User: How does a small protein grip a helical surface where aromatic and aliphatic side chains lie among glutamines, histidines and charged groups? The target is the flagellar protein FliJ, and the binder is a 78-residue minibinder.

Target sequence: MKPRSERLKVVLDLEQRKEDEALDVMNKARQQLQHHQQQLDSLRQYQADYRNQMRQGQQGVVSVSRLQGWQAFIAQLDQAILAEEKQAQRAAVSFEKAREAWRAAYERKQGMVRHIEACRAQEQRDQDKREQKALDEAANRIHARRRLN

Starting binder: SMDPFEILMKIFDLLNEAKAIKEDEDKDEEDEEEAEELLEEIEELVEELEKDEEVKKEYKGHFTLIKYMLEQIDKLSQ

Computed backbone of the complex, before any changes:
Amino acid sequence: MKPRSERLKVVLDLEQRKEDEALDVMNKARQQLQHHQQQLDSLRQYQADYRNQMRQGQQGVVSVSRLQGWQAFIAQLDQAILAEEKQAQRAAVSFEKAREAWRAAYERKQGMVRHIEACRAQEQRDQDKREQKALDEAANRIHARRRLN
Amino acid sequence: SMDPFEILMKIFDLLNEAKAIKEDEDKDEEDEEEAEELLEEIEELVEELEKDEEVKKEYKGHFTLIKYMLEQIDKLSQ
């Protein structure tokens, strides 16, 4: 029969696979969050650049058509920013959930590692006791035999 | 010669039309073909505008939003 610490390796392998799966989910969620944050930052930068240009550059006569075109662009940009803010919030919540799931899986796996180590240490102590007892019994039989003779 | 700003306005009209088609839950294969034709026209117009470095510089924000909208439309195709 294999020692308990060796039999528990099957459980450790299961916990390791669970941690690996949770890590993969977390990494994919992180990538989605980074994507939405990068898109949002880009859109906000151009919104800021546009606002700066309007303060500095509007001095001539502007056709009604050109003003309407700029207003349409601004409206489209505002809508994109609002949509991307919502997506970034959703991605942030998903990442936080995935990170907590990974941490829980990691701690369970680490707990199993420590448990197996404790089992090995106890198994070694038990083996040492059995070996010492056998040596003592052999010595006693030698002494007992000498007394009879 | 065409005014780059008016071309950009047309590109946004085409983007919104293509987006509306892609968002339609009842769209059919003919609708998908129409959306793809719109996307091809958009790409042609963008490529023509990008040949002029001064246009790219002046309308940098417009090109950024166009690329963003194209990405969103592509996600709707998946």
């Amino acid at each position: 029969m294999k020692p308990r610490s060796e039999r528990l390796k099957v459980v450790l392998d299961l916990e390791q696979r669970k941690e690996d799966e949770a890590l993969d989910v977390m990494n994919k969620a992180r990538q989605q969050l980074q994507h939405h944050q990068q898109q949002l930052d880009s859109l906000r930068q151009y919104q800021a650049d546009y606002r700066n240009q309007m303060r500095q550059g509007q001095q001539g006569v502007v056709s009604v058509s050109r003003l309407q075109g700029w207003q349409a662009f601004i409206a489209q940009l505002d809508q994109a920013i609002l949509a991307e803010e919502k997506q970034a919030q959703r991605a942030a919540v998903s990442f936080e959930k995935a990170r907590e799931a990974w941490r829980a899986a990691y701690e369970r796996k680490q707990g199993m590692v420590r448990h197996i180590e404790a089992c090995r240490a106890q198994e070694q102590r038990d083996q040492d006791k059995r070996e010492q007892k056998a040596l003592d019994e052999a010595a006693n039989r030698i002494h007992a035999r000498r007394r009879l003779n | 010669s065409m005014d780059p700003f008016e071309i950009l306005m047309k590109i946004f009209d085409l983007l919104n039309e293509a987006k509306a088609i892609k968002e339609d839950e009842d769209k059919d294969e003919e609708d998908e073909e129409e959306a793809e034709e719109l996307l091809e026209e958009i790409e042609e117009l963008v490529e023509e505008l990008e040949k002029d470095e001064e246009v790219k510089k002046e309308y940098k924000g417009h090109f950024t939003l166009i690329k963003y909208m194209l990405e969103q439309i592509d996600k709707l195709s998946q």

Reply: It has to cover the nonpolar groups while leaving the polar ones a partner or access to water. All the structures and binding outcomes discussed here come from computation, and none from measurement.

At the start, the binder's Phe5, Met9, Phe12, His62 and Leu65 cover a patch formed by FliJ's Gly69, Trp70, Phe73 and Leu77. Around it, binder Asp3 forms a salt bridge with target Arg66, and several side chains make hydrogen bonds.

User: What does K60L do in the binder's fourth helix?

Reply: Predicted binding is essentially unchanged, so Lys60 stays. Lysine and leucine both rest against FliJ's Tyr46, which suggests that this contact uses the lysine's hydrocarbon stretch more than its charge.

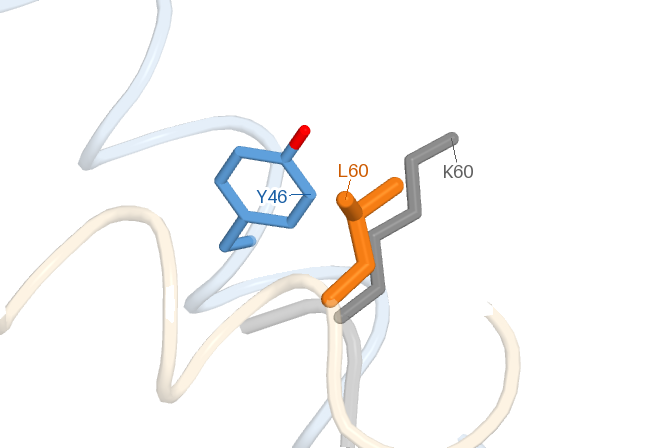
K60L beside target Tyr46, with the old side chain in gray, the new one in orange and target residues in blue. In every panel, a dashed line is a polar contact in that particular model; the text counts only contacts that most of the models share.

User: And Y59F together with T64S?

Reply: That design scores below the starting binder and is dropped. In a binder loop, Tyr59 hydrogen-bonds to target Arg66; phenylalanine lacks the hydroxyl and lies against target Trp70 instead. Ser64 keeps threonine's contact with target Tyr46, but binder Phe5 loses Arg66 and binder Lys60 loses Tyr46. Either mutation could be responsible.

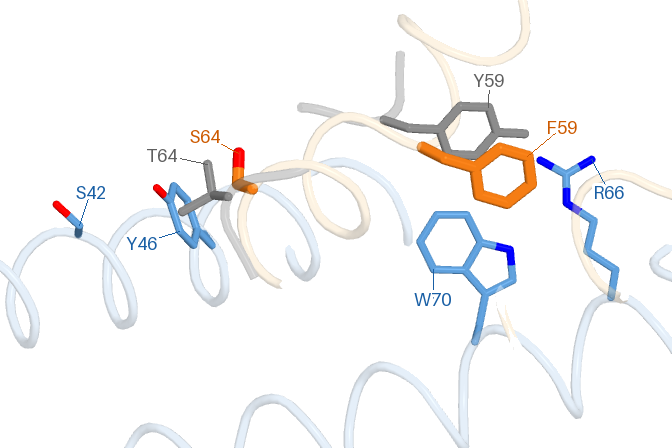
T64S and Y59F with FliJ's Ser42, Tyr46, Arg66 and Trp70.

User: How about Y59M with E71A?

Reply: Predicted binding is greatly reduced, and neither is kept. The new side chains cannot make the hydrogen bonds from binder Tyr59 to target Arg66, or from binder Glu71 to target His35 and Gln39. Losing polar links at both ends of the site may be the cause, but the modelled complex is too uncertain to show new contacts.

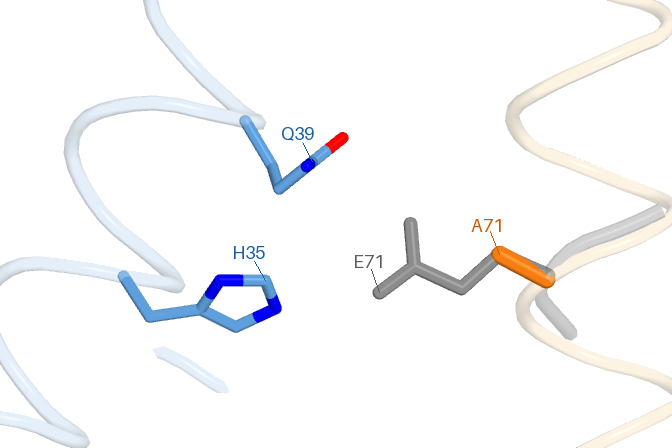
E71A with FliJ's His35 and Gln39.

User: What comes of N16K and E71Y?

Reply: The pair is predicted to diminish binding, so the starting binder remains the best design so far. In the first helix, Asn16's hydrogen bond to target Gln76 gives way to simple contact from lysine. Tyr71 lies against target His35 and hydrogen-bonds to it, but lacks glutamate's bond to Gln39. A carboxylate may bridge those two better, though the mutations' effects cannot be separated.

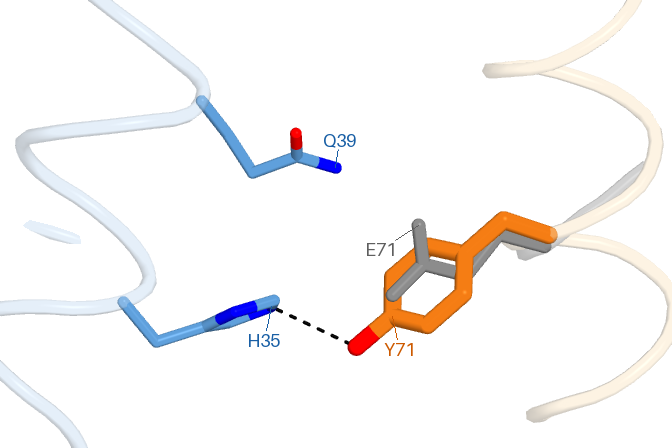
E71Y near target His35 and Gln39.

User: What if leucines go in through M9L and G61L?

Reply: The design is far inferior by the score and is set aside. Leu9 meets target Gly69 as methionine does. Gly61, in the fourth helix, only grazes target Tyr46 and Phe73, whereas Leu61 presses on Tyr46, Asp49 and Tyr50. Binder His62 trades target Trp70 for Tyr50, and binder Lys60 and Tyr68 lose target Tyr46 and Gln39, respectively. Bulk at position 61 plausibly shifts how the helix sits.

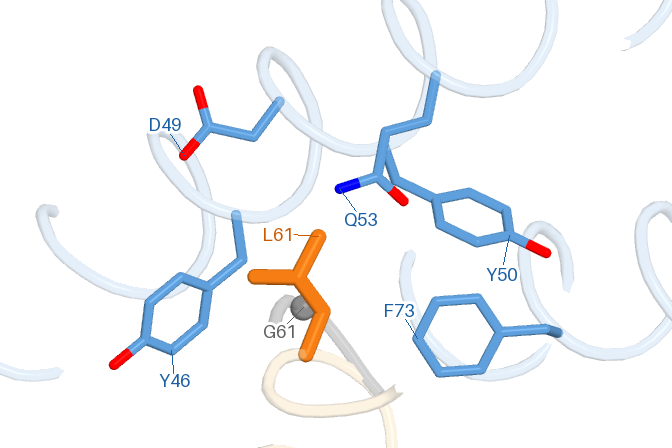
G61L among FliJ's Tyr46, Asp49, Tyr50, Gln53 and Phe73.

User: How does F12L fare by itself?

Reply: It is predicted to boost binding, giving a new best design so far. Phe12, in the first helix, sits against target Phe73, while leucine only brushes that ring. Less contact does not explain a gain; perhaps the smaller side chain lets its neighbors settle more comfortably.

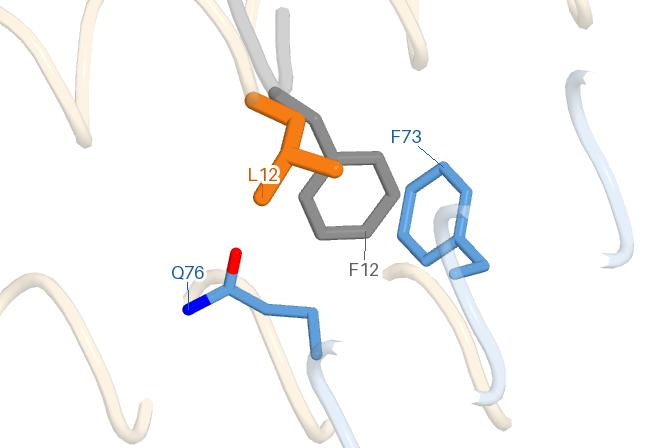
F12L next to target Phe73 and Gln76.

User: With Leu12 in place, what about Y59F and G61H?

Reply: They score far below the best design so far and are discarded. Phe59 gives up the hydrogen bond to target Arg66 and finds no stable partner. Where glycine skims target Tyr46, His61 contacts Tyr46 and Asp49, hydrogen-bonding to the latter. Binder His62 again swaps target Trp70 for Tyr50. Both larger residues at position 61 thus accompany the same rearrangement, although neither is tested alone.

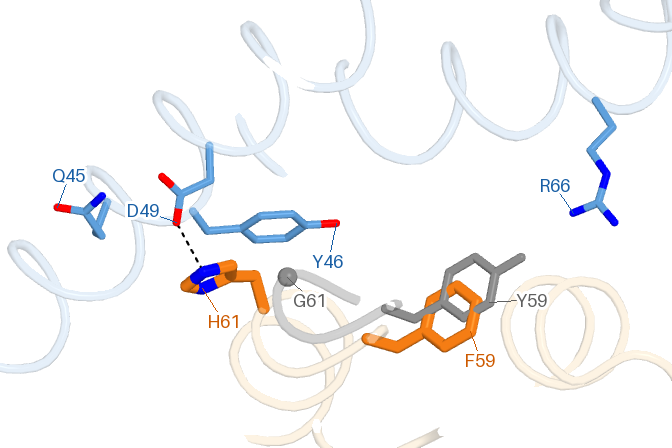
G61H and Y59F with target Gln45, Tyr46, Asp49 and Arg66.

User: And M9L paired with Y59H?

Reply: Predicted binding is about the same, and the pair is not carried forward. Leu9 preserves methionine's contacts with target Gly69 and Phe73. His59 has no lasting contact, so tyrosine's bond to target Arg66 appears dispensable here. New contacts from binder Phe5 to target Phe73 and binder Leu12 to target Ala72 may compensate. Binder His62 also moves from Trp70 to Tyr50, so that swap alone cannot explain the earlier large losses.

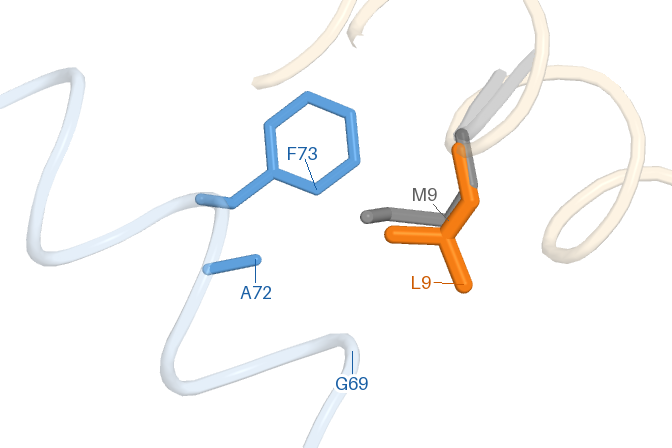
M9L beside FliJ's Gly69, Ala72 and Phe73.

User: What happens with M9T and T64F?

Reply: Predicted binding is improved, and both join Leu12 in the best design so far. Thr64 makes only glancing contact with target Ser42 and Leu43, whereas Phe64 covers both along with Tyr46, a surface chemically suited to an aromatic ring. Thr9 retreats from methionine's partners, target Gly69 and Phe73, just brushing the former. Binder Tyr68 also loses target Gln39. The ring is a tempting explanation, but the gain belongs to the pair.

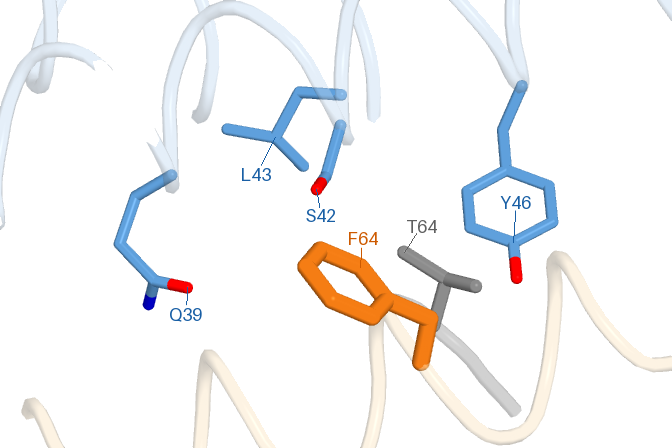
T64F with target Gln39, Ser42, Leu43 and Tyr46.

User: What is the effect of F5L in the first helix?

Reply: It scores level with the best design so far, and Phe5 stays. Leucine reaches the same target residues, Arg66, Gly69 and Trp70, suggesting that nonpolar bulk is enough here without an aromatic ring.

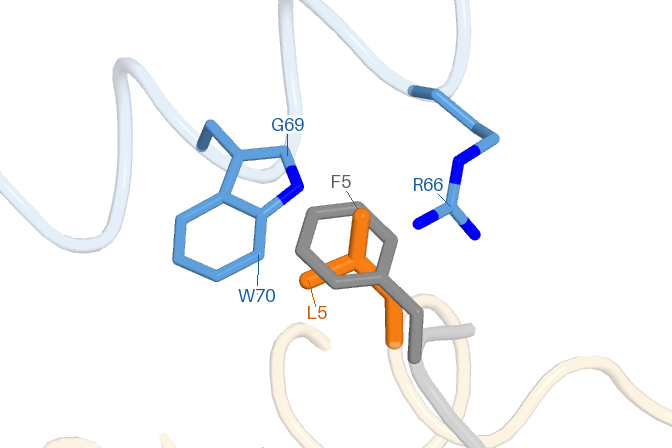
F5L alongside FliJ's Arg66, Gly69 and Trp70.

User: How do N16A and Y68V turn out?

Reply: This design is superior by the score, and both mutations are kept. Ala16 gives up the hydrogen bond to target Gln76. Tyr68, in the fourth helix, touches target Leu43, Ala80 and Glu84 and hydrogen-bonds to Glu84; valine retains only Leu43. However, binder Gln72 now hydrogen-bonds to Glu84 and the backbone of Ala80, and binder Glu71 gains a bond to target His35. Removing the large ring may let these neighbors approach, though Ala16, which favors helices, could also contribute.

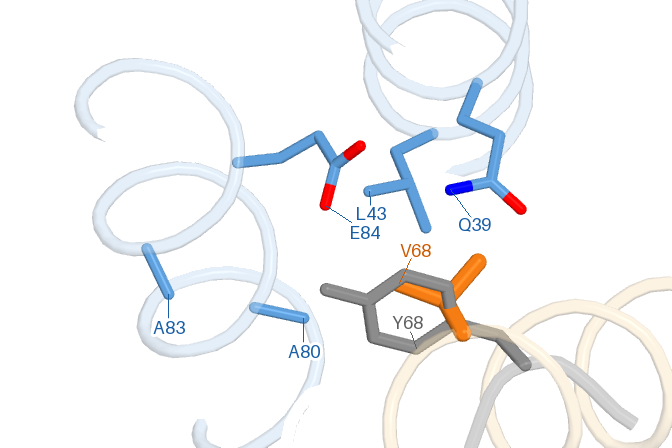
Y68V among target Gln39, Leu43, Ala80, Ala83 and Glu84.

User: What about K60N with K75A?

Reply: Predicted binding holds steady, so both lysines remain. Asn60 keeps the contact with target Tyr46 and adds a hydrogen bond to it. Ala75, near the binder's C-terminus, loses lysine's bonds to target His36 and Gln87. The effects may cancel, or each may be small.

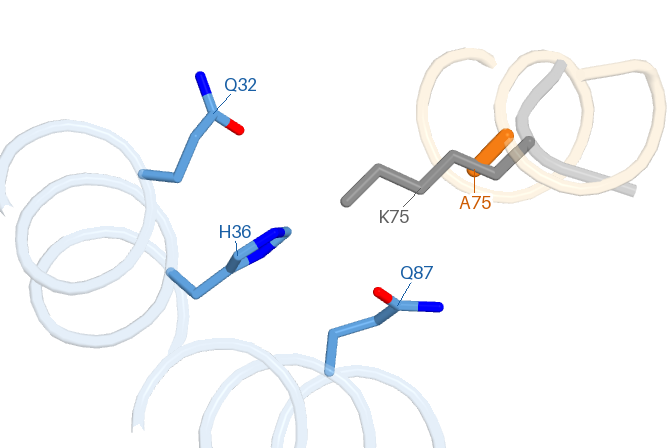
K75A with FliJ's Gln32, His36 and Gln87.

User: And T9N?

Reply: It makes no clear difference to predicted binding, and Thr9 is retained. Asparagine sits more fully against target Gly69 than threonine does, while binder Met69 loses its contact with target Gln76. Position 9 seems to accept either small polar residue.

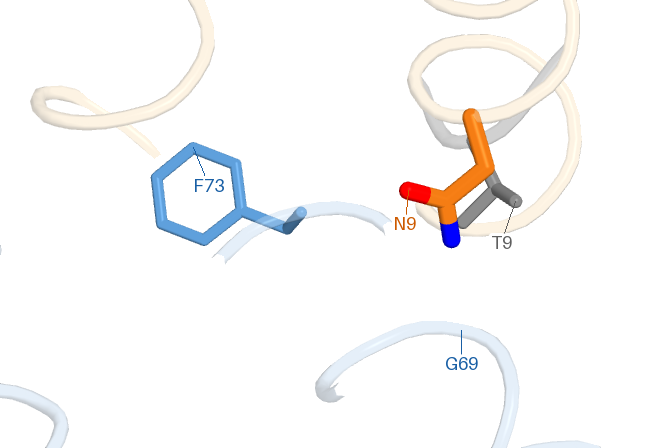
T9N near target Gly69 and Phe73.

User: What does restoring threonine through F64T do?

Reply: Predicted binding is roughly unchanged, and the best design so far keeps Phe64. The ring spans target Gln39, Ser42, Leu43 and Tyr46, while threonine reaches only Tyr46 and binder Val68 picks up Gln39. The broader coverage therefore seems unnecessary in this background, a further reason not to credit the earlier gain to Phe64 alone.

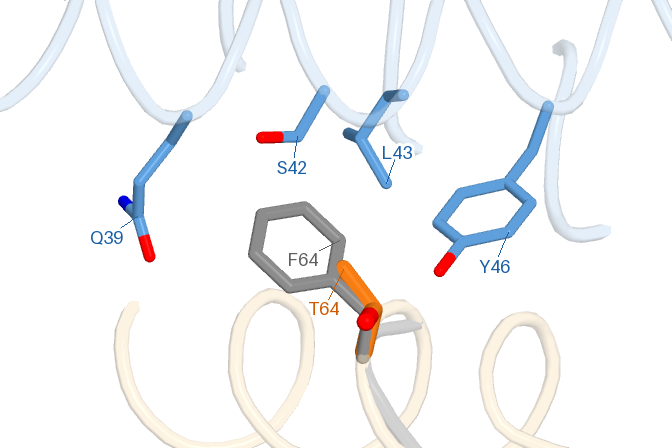
F64T beside FliJ's Gln39, Ser42, Leu43 and Tyr46.

User: How does the design with K60G and L65E compare?

Reply: It is predicted to diminish binding sharply and is dropped. Binder Lys60 leans on target Tyr46, and binder Leu65 nestles among target Phe73, Gln76 and Leu77. The mutant has no reliable modelled placement, so any explanation rests on general chemistry. Burying a carboxylate in a largely nonpolar patch is costly, and glycine can destabilize a helix.

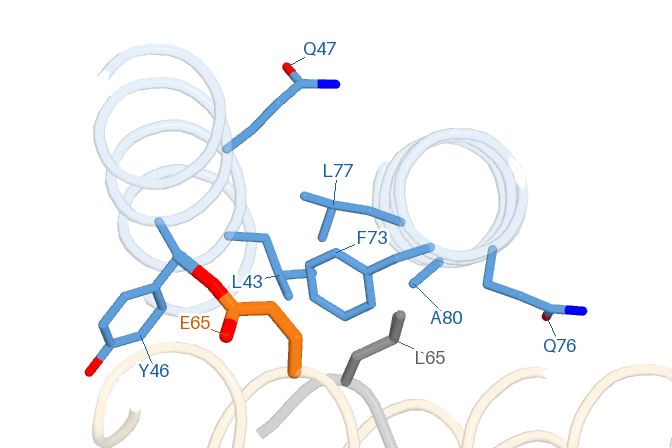
L65E among target Leu43, Tyr46, Phe73, Gln76 and Leu77.

User: What follows from K75R?

Reply: The design scores about the same, and Lys75 stays. Arginine keeps the charge but loses the hydrogen bonds to target His36 and Gln87, only grazing the latter. Those bonds probably add little, as is common at an interface's edge, where water competes for them.

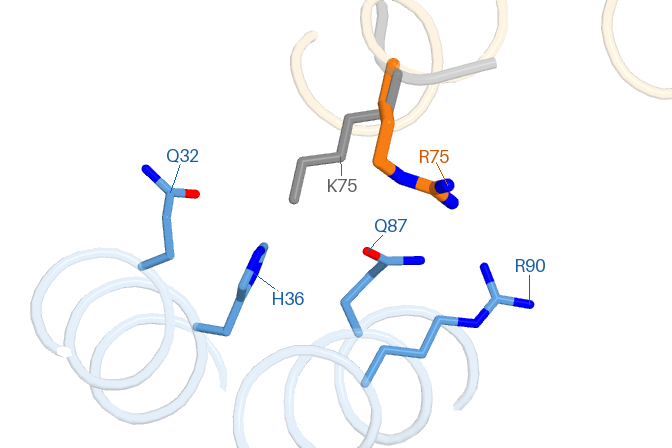
K75R with FliJ's Gln32, His36, Gln87 and Arg90.

User: And K67F combined with E71Y?

Reply: Predicted binding is reduced, so neither is adopted. Lys67, in the fourth helix, lightly touches target Gln39, and phenylalanine finds no consistent partner there. Tyr71 rests on target His35 without glutamate's hydrogen bonds to His35 and Gln39, and binder Lys75 loses its bond to target His36. Both designs containing Tyr71 score lower, which points toward glutamate, although each carries a second mutation.

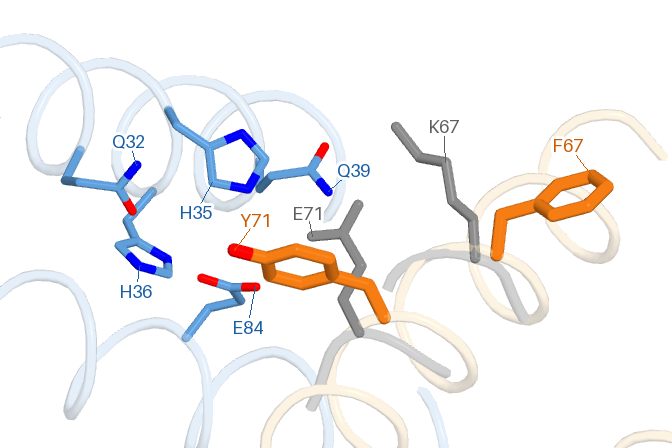
E71Y and K67F with target Gln32, His35, His36, Gln39 and Glu84.

User: Which design is best overall?

Reply: The one carrying M9T, F12L, N16A, T64F and Y68V. It scores far above the starting binder, and its interface is predicted with confidence.

Final binder: SMDPFEILTKILDLLAEAKAIKEDEDKDEEDEEEAEELLEEIEELVEELEKDEEVKKEYKGHFFLIKVMLEQIDKLSQ

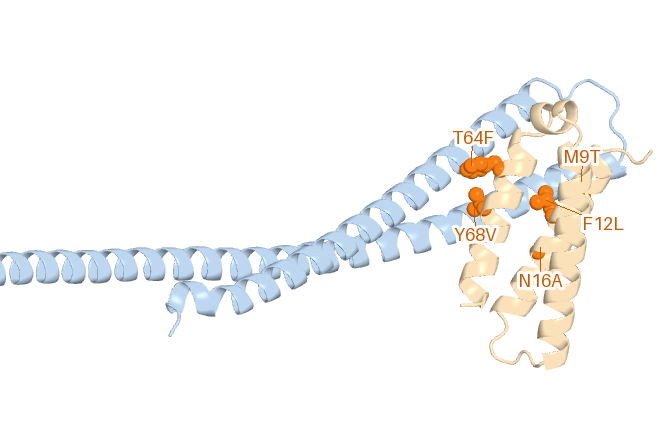
The whole final complex, with FliJ in pale blue, the binder in pale orange and the side chains that differ from the start as orange spheres.

User: So what does FliJ want from a binder?

Reply: The predictions favor a nonpolar center built from moderately sized side chains. Binder Leu65 lies on target Phe73 and Leu77, Leu12 on Phe73, and Val68 on Leu43, while binder His62 covers Trp70 and Phe73. Phenylalanine or leucine serves at binder position 5, over target Gly69 and Trp70, and position 64 accepts phenylalanine or threonine beside target Tyr46.

Around that center, the favored design supplies polar partners: binder Asp3 and Tyr59 for target Arg66, Glu71 for target His35 and Gln39, and Gln72 for target Glu84 and the Ala80 backbone. The roles of Asp3, His62 and Gln72 rest on modelled contacts alone. Binder positions 9, 60 and 75 tolerate some variety.

The predictions argue against bulk at binder Gly61, a charge at Leu65 and loss of the Glu71 carboxylate, though each warning comes from paired mutations. They favor the fit of the whole surface over the reach of any one side chain, so a smaller residue is worth considering even where a larger one makes more contact.